Student: What surface of the target does this binder cover?

Tutor: The target is an ArpU family phage packaging/lysis transcriptional regulator from Bacillus. The 91-residue minibinder lays two helices across a patch of target helices and loops, where nonpolar side chains mix with charged ones. The structures are computed rather than measured, so every effect on binding is a prediction too.

Student: Here is the target sequence: MNQLSFFEDIDEKEMRRLVVKELKNYKALCVRMKNQEEQAQAGGIILFPKMKGDDKNHEIRFKQIERTLKHALDEDERRIIEMKYLGNEKVKDSYVYNELMMRRDNFYENKKNAIRLIATALGII

And the starting binder: SLKKQVEGLANIIQFLWALLSDAFEHFMSVSAEYNAAVAAGTSTPEEQEAVRELLRRLKARIFRLSEYIRKAERQYRRVVAEYEAELRASS

In silico complex, binder last:
Amino acid sequence: MNQLSFFEDIDEKEMRRLVVKELKNYKALCVRMKNQEEQAQAGGIILFPKMKGDDKNHEIRFKQIERTLKHALDEDERRIIEMKYLGNEKVKDSYVYNELMMRRDNFYENKKNAIRLIATALGII
Amino acid sequence: SLKKQVEGLANIIQFLWALLSDAFEHFMSVSAEYNAAVAAGTSTPEEQEAVRELLRRLKARIFRLSEYIRKAERQYRRVVAEYEAELRASS
């Protein structure tokens, strides 16, 4: 069977879009929190204000994704999400599965399962 | 009646979401304990394999419940549309 990921149904495509959006938000929050930690260690001067009300919902989402990456995803699933969506540069799927030494069909199965688990954790199904 | 079908599907969907929430939290709890035990070196290979099998079964349950919810929500939307059309036709 040709595993042409291009033929995913509309519900799966929308789910992936929303999950990717939340992963981008998660990455941005990771960077912000790391910067705040480094400033606190360097002398306790915090140059960036604390997150506010809307940021409380983002904090909840951040914790949900963090728990999912840590505990819901197996090693292959986690590595795919981290390399494809949480890295500093946008990379092609082929770069990821070649770098992970993963068969193409296995990569897409793991990626799909990872996205479904993250969607479940965020209530996006 | 269509109204009763809408109400019944809404109840089923809410129940399925509760089951999914419980299943996901159970899965996360088991996974967290497994990861901690592996990191601490406090589990045998036999215990690790038993937990991995449980995790596989819990993940499959999560995916099955998610699929049931998606199917139920599609049916719900269909019946709601029919009910709304019935109301418009009778007004």
């Amino acid at each position: 069977m040709n595993q042409l990921s291009f033929f995913e149904d509309i519900d799966e495509k929308e789910m992936r879009r929303l999950v990717v959006k939340e992963l981008k938000n998660y990455k941005a929050l990771c960077v912000r929190m790391k910067n705040q930690e480094e400033q606190a260690q360097a002398g306790g001067i915090i140059l960036f204000p604390k997150m506010k009300g809307d940021d409380k919902n983002h904090e909840i989402r951040f914790k949900q994704i963090e728990r999912t990456l840590k505990h819901a995803l197996d090693e292959d699933e986690r590595r795919i999400i981290e390399m494809k969506y949480l890295g500093n540069e946008k990379v092609k799927d082929s770069y990821v599965y070649n770098e992970l030494m993963m068969r193409r069909d296995n990569f897409y199965e793991n990626k799909k399962n990872a996205i479904r688990l993250i969607a479940t954790a965020l209530g996006i199904i | 009646s269509l109204k009763k079908q809408v109400e019944g599907l809404a109840n089923i969907i809410q129940f399925l979401w509760a089951l999914l929430s419980d299943a996901f939290e159970h899965f996360m709890s088991v996974s967290a304990e497994y990861n901690a035990a592996v990191a601490a070196g406090t589990s045998t290979p036999e215990e690790q394999e038993a937990v991995r099998e449980l995790l596989r079964r819990l993940k499959a349950r999560i995916f099955r419940l998610s699929e049931y919810i998606r199917k139920a929500e599609r049916q719900y939307r269909r019946v709601v549309a029919e009910y709304e059309a019935e109301l418009r036709a009778s007004s």

What does F63→L do in the binder's second helix?

Tutor: It is predicted to diminish binding greatly. F63 rests against target N113, R116 and L117, whereas the leucine variant has no reliable placement. Leucine is still hydrophobic, but probably cannot replace the ring's broad surface.

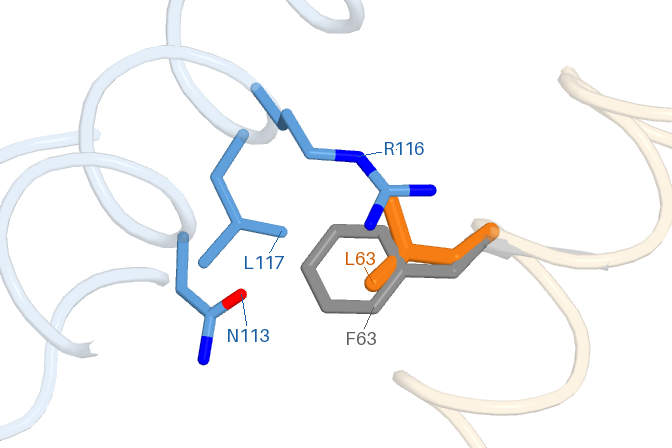
F63→L is overlaid on the earlier pose by target N113, R116 and L117, with the old side chain gray, the new orange and target residues blue. In every panel, a dashed line is a polar contact in that particular model; some don't hold up in repeat predictions, and the text doesn't count them.

Student: What about K59→R, on the same helix?

Tutor: Predicted binding diminishes sharply. K59 forms salt bridges with target D74 and E77 and touches L117; with arginine, the binder's position is uncertain. The charge is unchanged, so lysine's slimmer tip may matter.

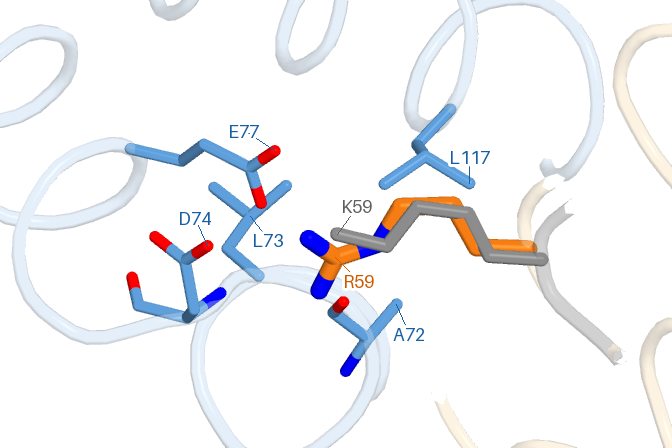
K59→R is overlaid on the earlier pose by target D74, E77 and L117.

Student: And S66→L, further along?

Tutor: This mutation is expected to diminish binding severely. S66 only grazes target T120 and I125, and leucine yields no convincing complex. There may be too little room for a larger side chain.

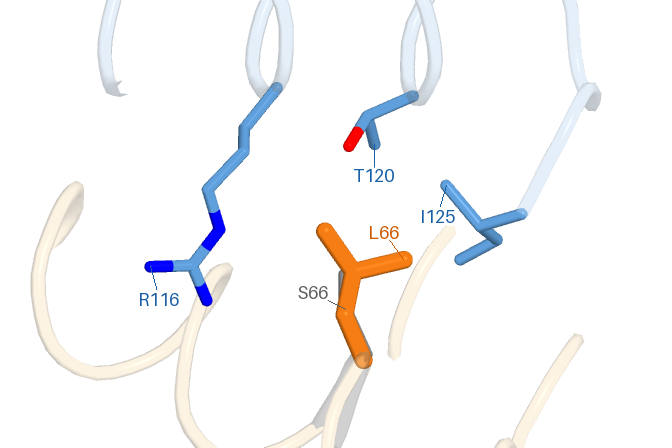
S66→L is overlaid on the earlier pose by target R116, T120 and I125.

Student: In the first helix, how does F24→M fare?

Tutor: Modelled binding is greatly diminished. F24 lies on target T120 and A121, and the methionine variant cannot be placed reliably. A flat, rigid ring presumably covers these small residues better than a flexible chain.

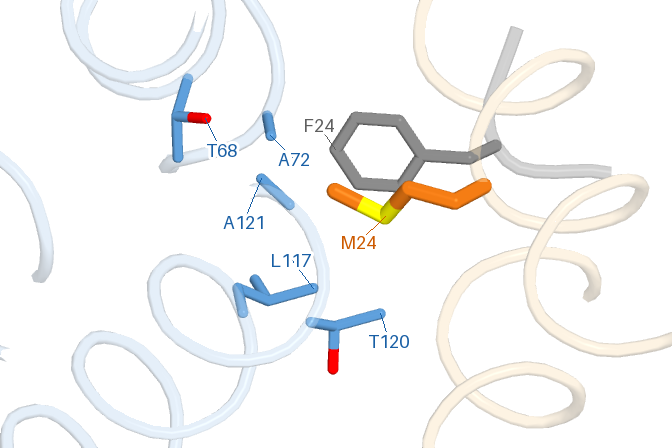
F24→M is shown with target A72, L117, T120 and A121.

Student: What happens with L20→K, a turn away?

Tutor: It is predicted to boost binding, making this the best design so far. Lysine touches target T120 as leucine did, but the binder shifts and its N35 now rests against target H71. Lysine's hydrocarbon stem can preserve packing while its tip tolerates water, though the contacts don't settle the cause.

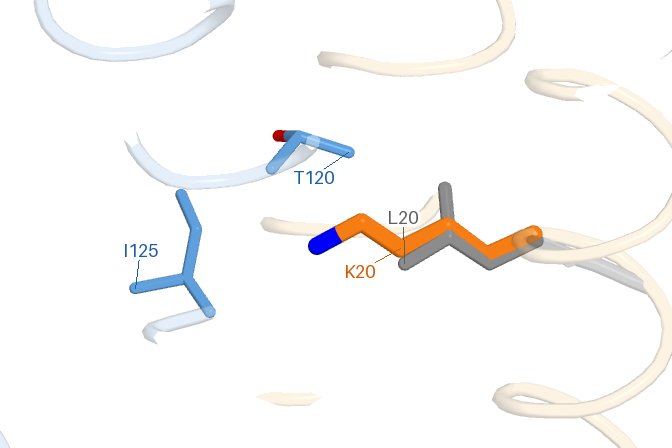
L20→K is shown by target T120 and I125, with the old binder overlaid on the new pose.

Student: Keeping K20, what about F24→L with F63→A?

Tutor: Together they diminish predicted binding. F24 met target T120 and A121, and F63 met N113, R116 and L117. Neither replacement holds a consistent contact, and the binder sits differently. Losing both rings plausibly removes its anchors, but their shares can't be separated.

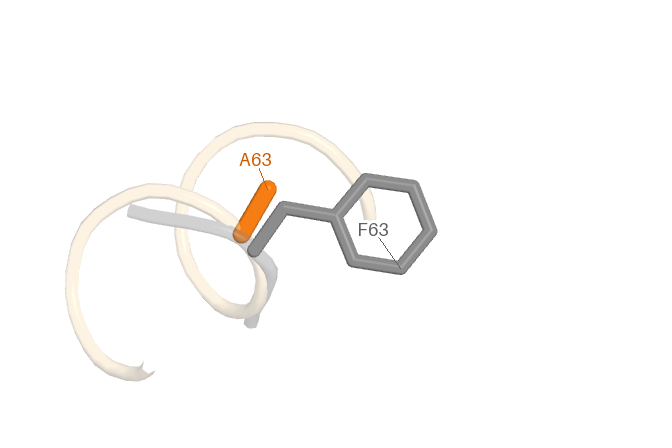
F63→A is shown with the old binder overlaid on the new pose and no target residue close enough to draw.

Student: How about M28→E in the first helix?

Tutor: Binding is predicted to diminish steeply. M28 nestles against target R67 and A72, while glutamate leaves no dependable binding arrangement. Despite the nearby arginine, this spot seems to need nonpolar packing, and burying a charge is costly.

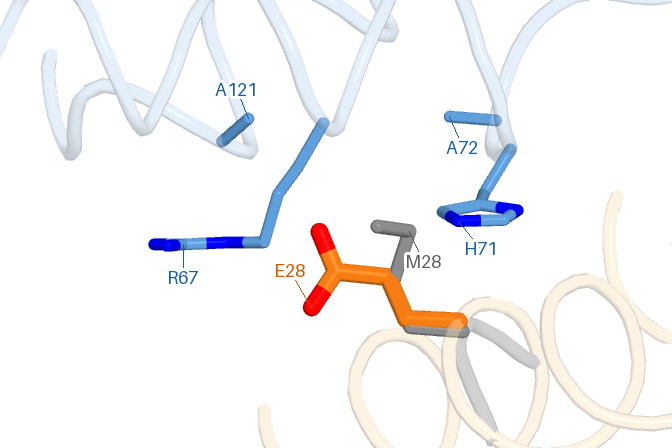
M28→E is overlaid on the earlier pose by target R67, H71 and A72.

Student: What of A32→E in the first helix with E73→W in the second?

Tutor: The pair is predicted to boost binding, and both join K20 in the best design so far. E32 keeps alanine's contact with target H71 and adds a salt bridge to R67. Binder E73 only brushed target F7 and E8, whereas tryptophan lies against F7, E8 and D9. Removing a negative charge beside that acidic loop may also help, but either mutation could account for the gain.

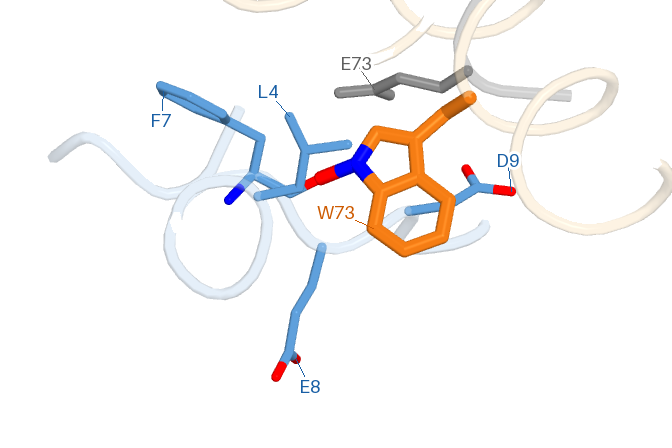
E73→W is shown with target F7, E8 and D9.

Student: And if that position changes again, W73→R?

Tutor: Predicted binding gets a boost, so R73 is carried forward with K20 and E32. Arginine retains the contacts with target F7, E8 and D9 and hydrogen-bonds to the F6 backbone. Binder A10 now reaches target F7, and binder I13 and Q14 reach F6, although binder R77 loses its packing and salt bridge with D9. Replacing the bulky ring may let the loop settle against the first helix.

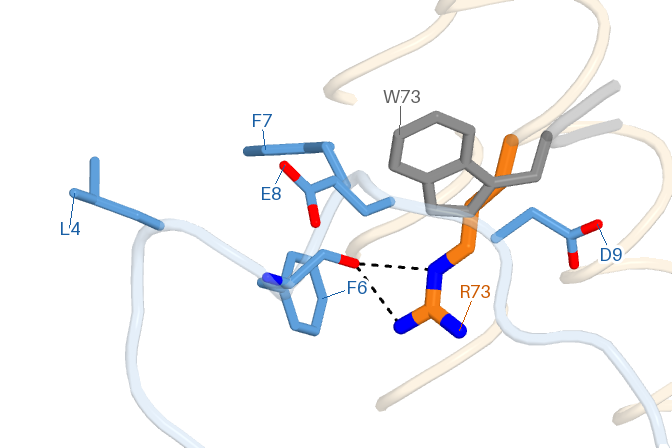
W73→R is shown with target F6, F7, E8 and D9.

Student: What does E32→D do?

Tutor: It is expected to diminish binding. Aspartate loses the salt bridge to target R67 and hardly reaches H71, while binder S31 and N35 also stop packing against H71. The charge is the same, so glutamate's extra carbon probably supplies needed reach.

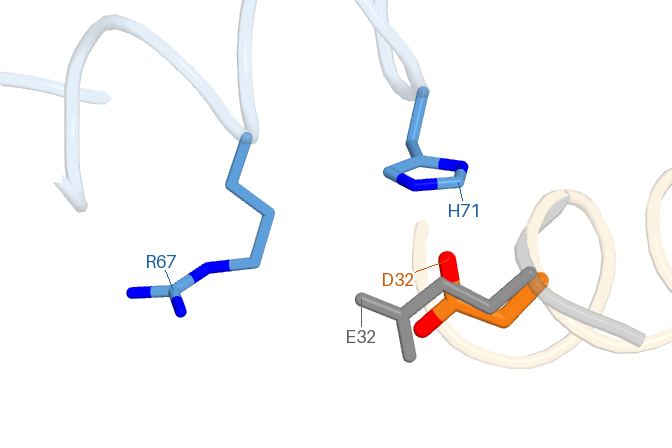
E32→D is shown with target R67 and H71.

Student: How do I13→W in the first helix and E67→Y in the second fare together?

Tutor: They diminish modelled binding. Tryptophan touches target F6 and F7 as isoleucine did, and binder position 67 has no lasting contact either way. Binder R73 gains a hydrogen bond to the target's E8 backbone, while binder Q14 loses F7. These contacts don't clearly explain the result.

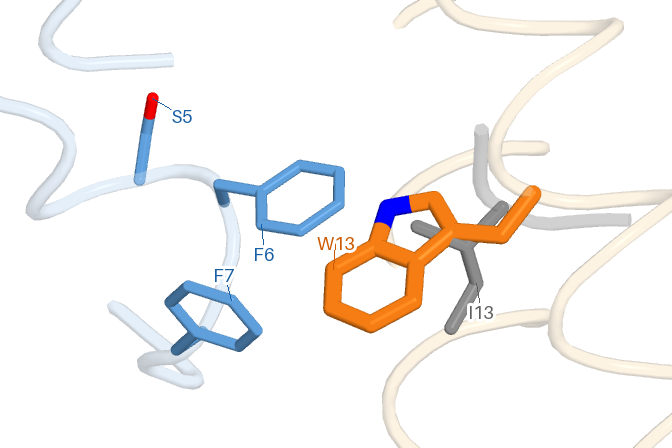
I13→W is shown with target S5, F6 and F7.

Student: And F24→Q with E25→Y?

Tutor: This variant is predicted to diminish binding drastically. F24 covered target T120 and A121, and E25 formed a salt bridge with R67; now no trustworthy complex emerges. Giving up the nonpolar ring, the charge pair or both could be responsible.

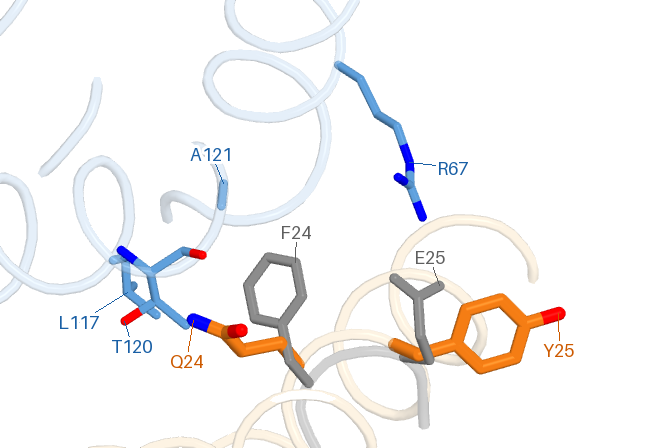
F24→Q and E25→Y are overlaid on the earlier pose by target R67, T120 and A121.

Student: What about S31→D in the first helix with R77→H in the second?

Tutor: Computed binding diminishes greatly. D31 still touches target H71 but loses serine's hydrogen bond to its backbone. Binder M28 loses target R67 and A72, and binder N35 loses its hydrogen bond to H71. Binder H77 bonds to the target's F7 backbone, where arginine only skimmed F7 and E8, and binder F24 gains A72. The disruption around H71 seems to outweigh those gains, though neither mutation is isolated.

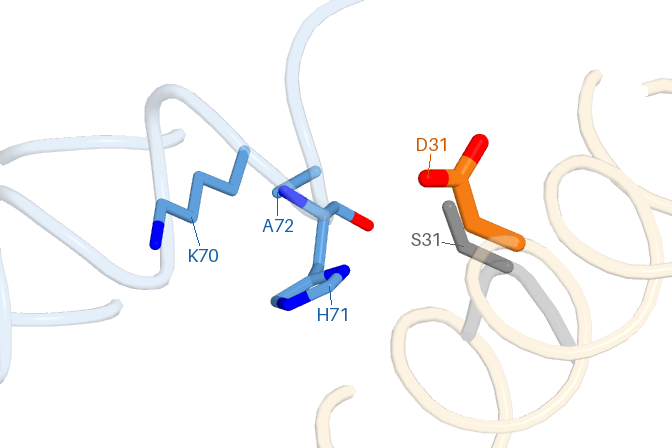
S31→D is shown with target K70, H71 and A72.

Student: How does F27→Y in the first helix compare?

Tutor: Predicted binding is essentially unchanged, so F27 stays. Tyrosine keeps the contact with target A72 and hydrogen-bonds to its backbone, while binder N35 gains a bond to the target's K70 backbone. These bonds may merely repay the cost of displacing water.

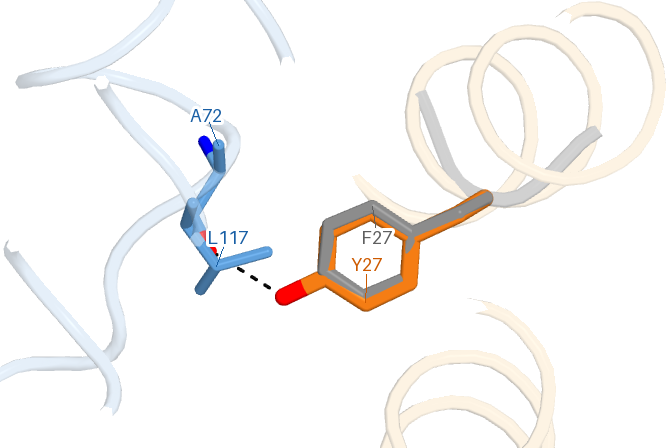
F27→Y is shown with target A72 and L117.

Student: And M28→D?

Tutor: It is predicted to diminish binding heavily. Methionine lies against target R67, H71 and A72, but with aspartate the binder finds no clear position. As with glutamate, an acid appears ill suited to this packing role.

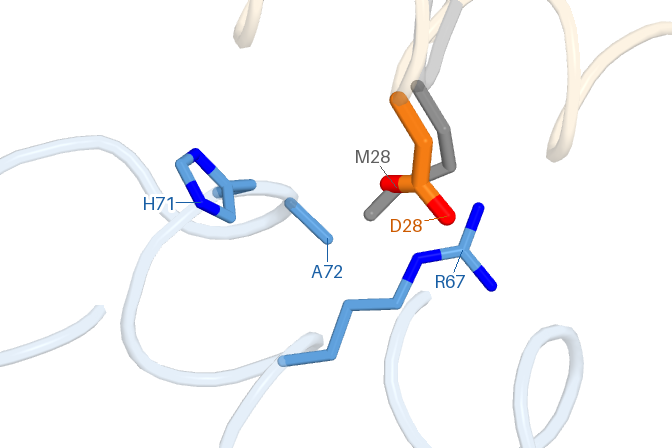
M28→D is overlaid on the earlier pose by target R67, H71 and A72.

Student: What comes of S31→Q?

Tutor: Binding is expected to diminish. Glutamine touches target H71 and A72 but lacks serine's bond to the H71 backbone. Binder E25 also loses its salt bridge to target R67, M28 loses H71, and Q14 loses F7. The longer side chain may wedge the surfaces apart.

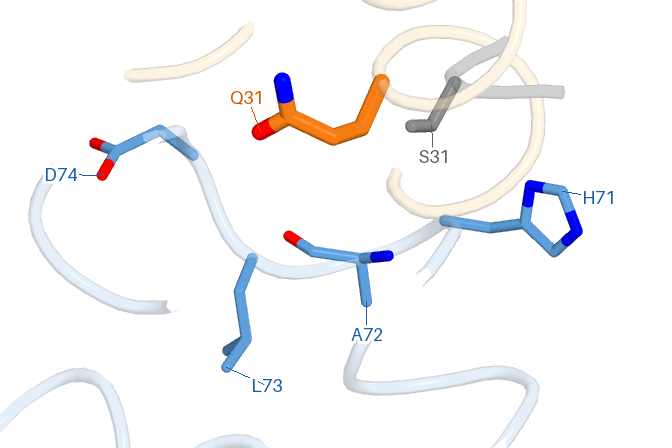
S31→Q is shown with target H71, A72, L73 and D74.

Student: What about R73→V?

Tutor: Modelled binding holds about level, and R73 stays. Valine touches target F7 and D9, giving up E8 and the bond to F6. Meanwhile, binder W17 and R77 gain hydrogen bonds to the target's F6 and F7 backbones, respectively. These may compensate, and a positive charge here seems dispensable.

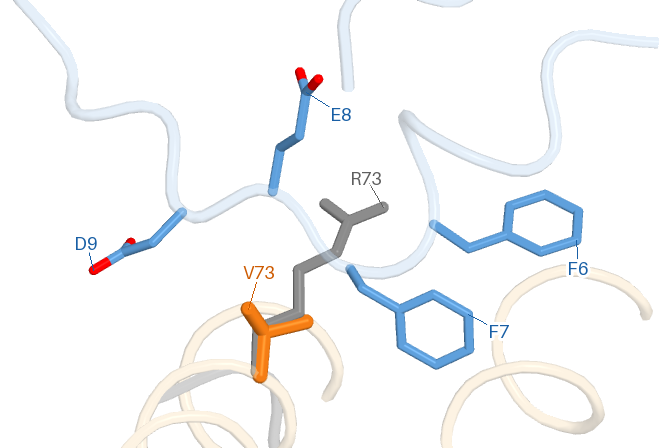
R73→V is shown with target F6, F7, E8 and D9.

Student: And A10→V in the first helix with F63→Q?

Tutor: The combination greatly diminishes predicted binding. Valine touches target F7 as alanine did, but Q63 only grazes N113, losing the ring's packing against N113, R116 and L117. The earlier F63→L result makes the missing ring the likelier cause, though valine may contribute.

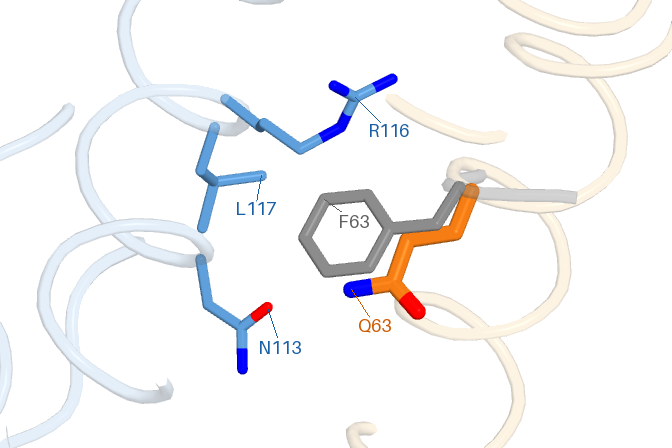
F63→Q is shown with target N113, R116 and L117.

Student: Which design is best overall?

Tutor: The one carrying L20→K, A32→E and E73→R, which together are predicted to boost binding greatly over the start. Its sequence is: SLKKQVEGLANIIQFLWALKSDAFEHFMSVSEEYNAAVAAGTSTPEEQEAVRELLRRLKARIFRLSEYIRKARRQYRRVVAEYEAELRASS

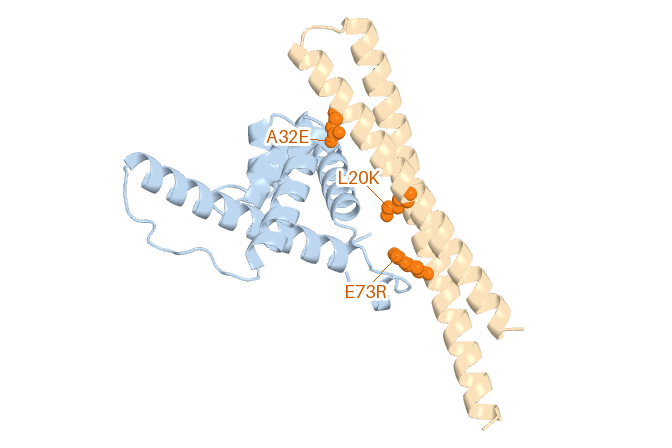
The whole final complex is shown with the target pale blue, the binder pale orange and side chains that differ from the start as orange spheres.

Student: So what does this target want from a binder?

Tutor: The predictions favor aromatic anchors: binder F24 on target T120 and A121, and binder F63 against N113, R116 and L117. They favor lysine at binder position 59 for target D74 and E77, and nonpolar M28 against target R67, H71 and A72. Beside target H71, they prefer small, hydrogen-bonding S31, with E32 long enough to reach target R67.

At the edges, lysine is preferred to leucine at binder position 20, and in the final complex it hydrogen-bonds to the target's I125 backbone. Facing the target loop from F6 to D9, binder position 73 does about equally well with arginine or valine. Binder position 27, over target A72, accepts phenylalanine or tyrosine.

The predictions argue against acids at binder position 28, bulkier replacements for S31 or S66, and giving up either aromatic anchor. Even swaps that keep the charge, K59→R and E32→D, are disfavored, so side-chain length and shape appear to matter alongside chemistry.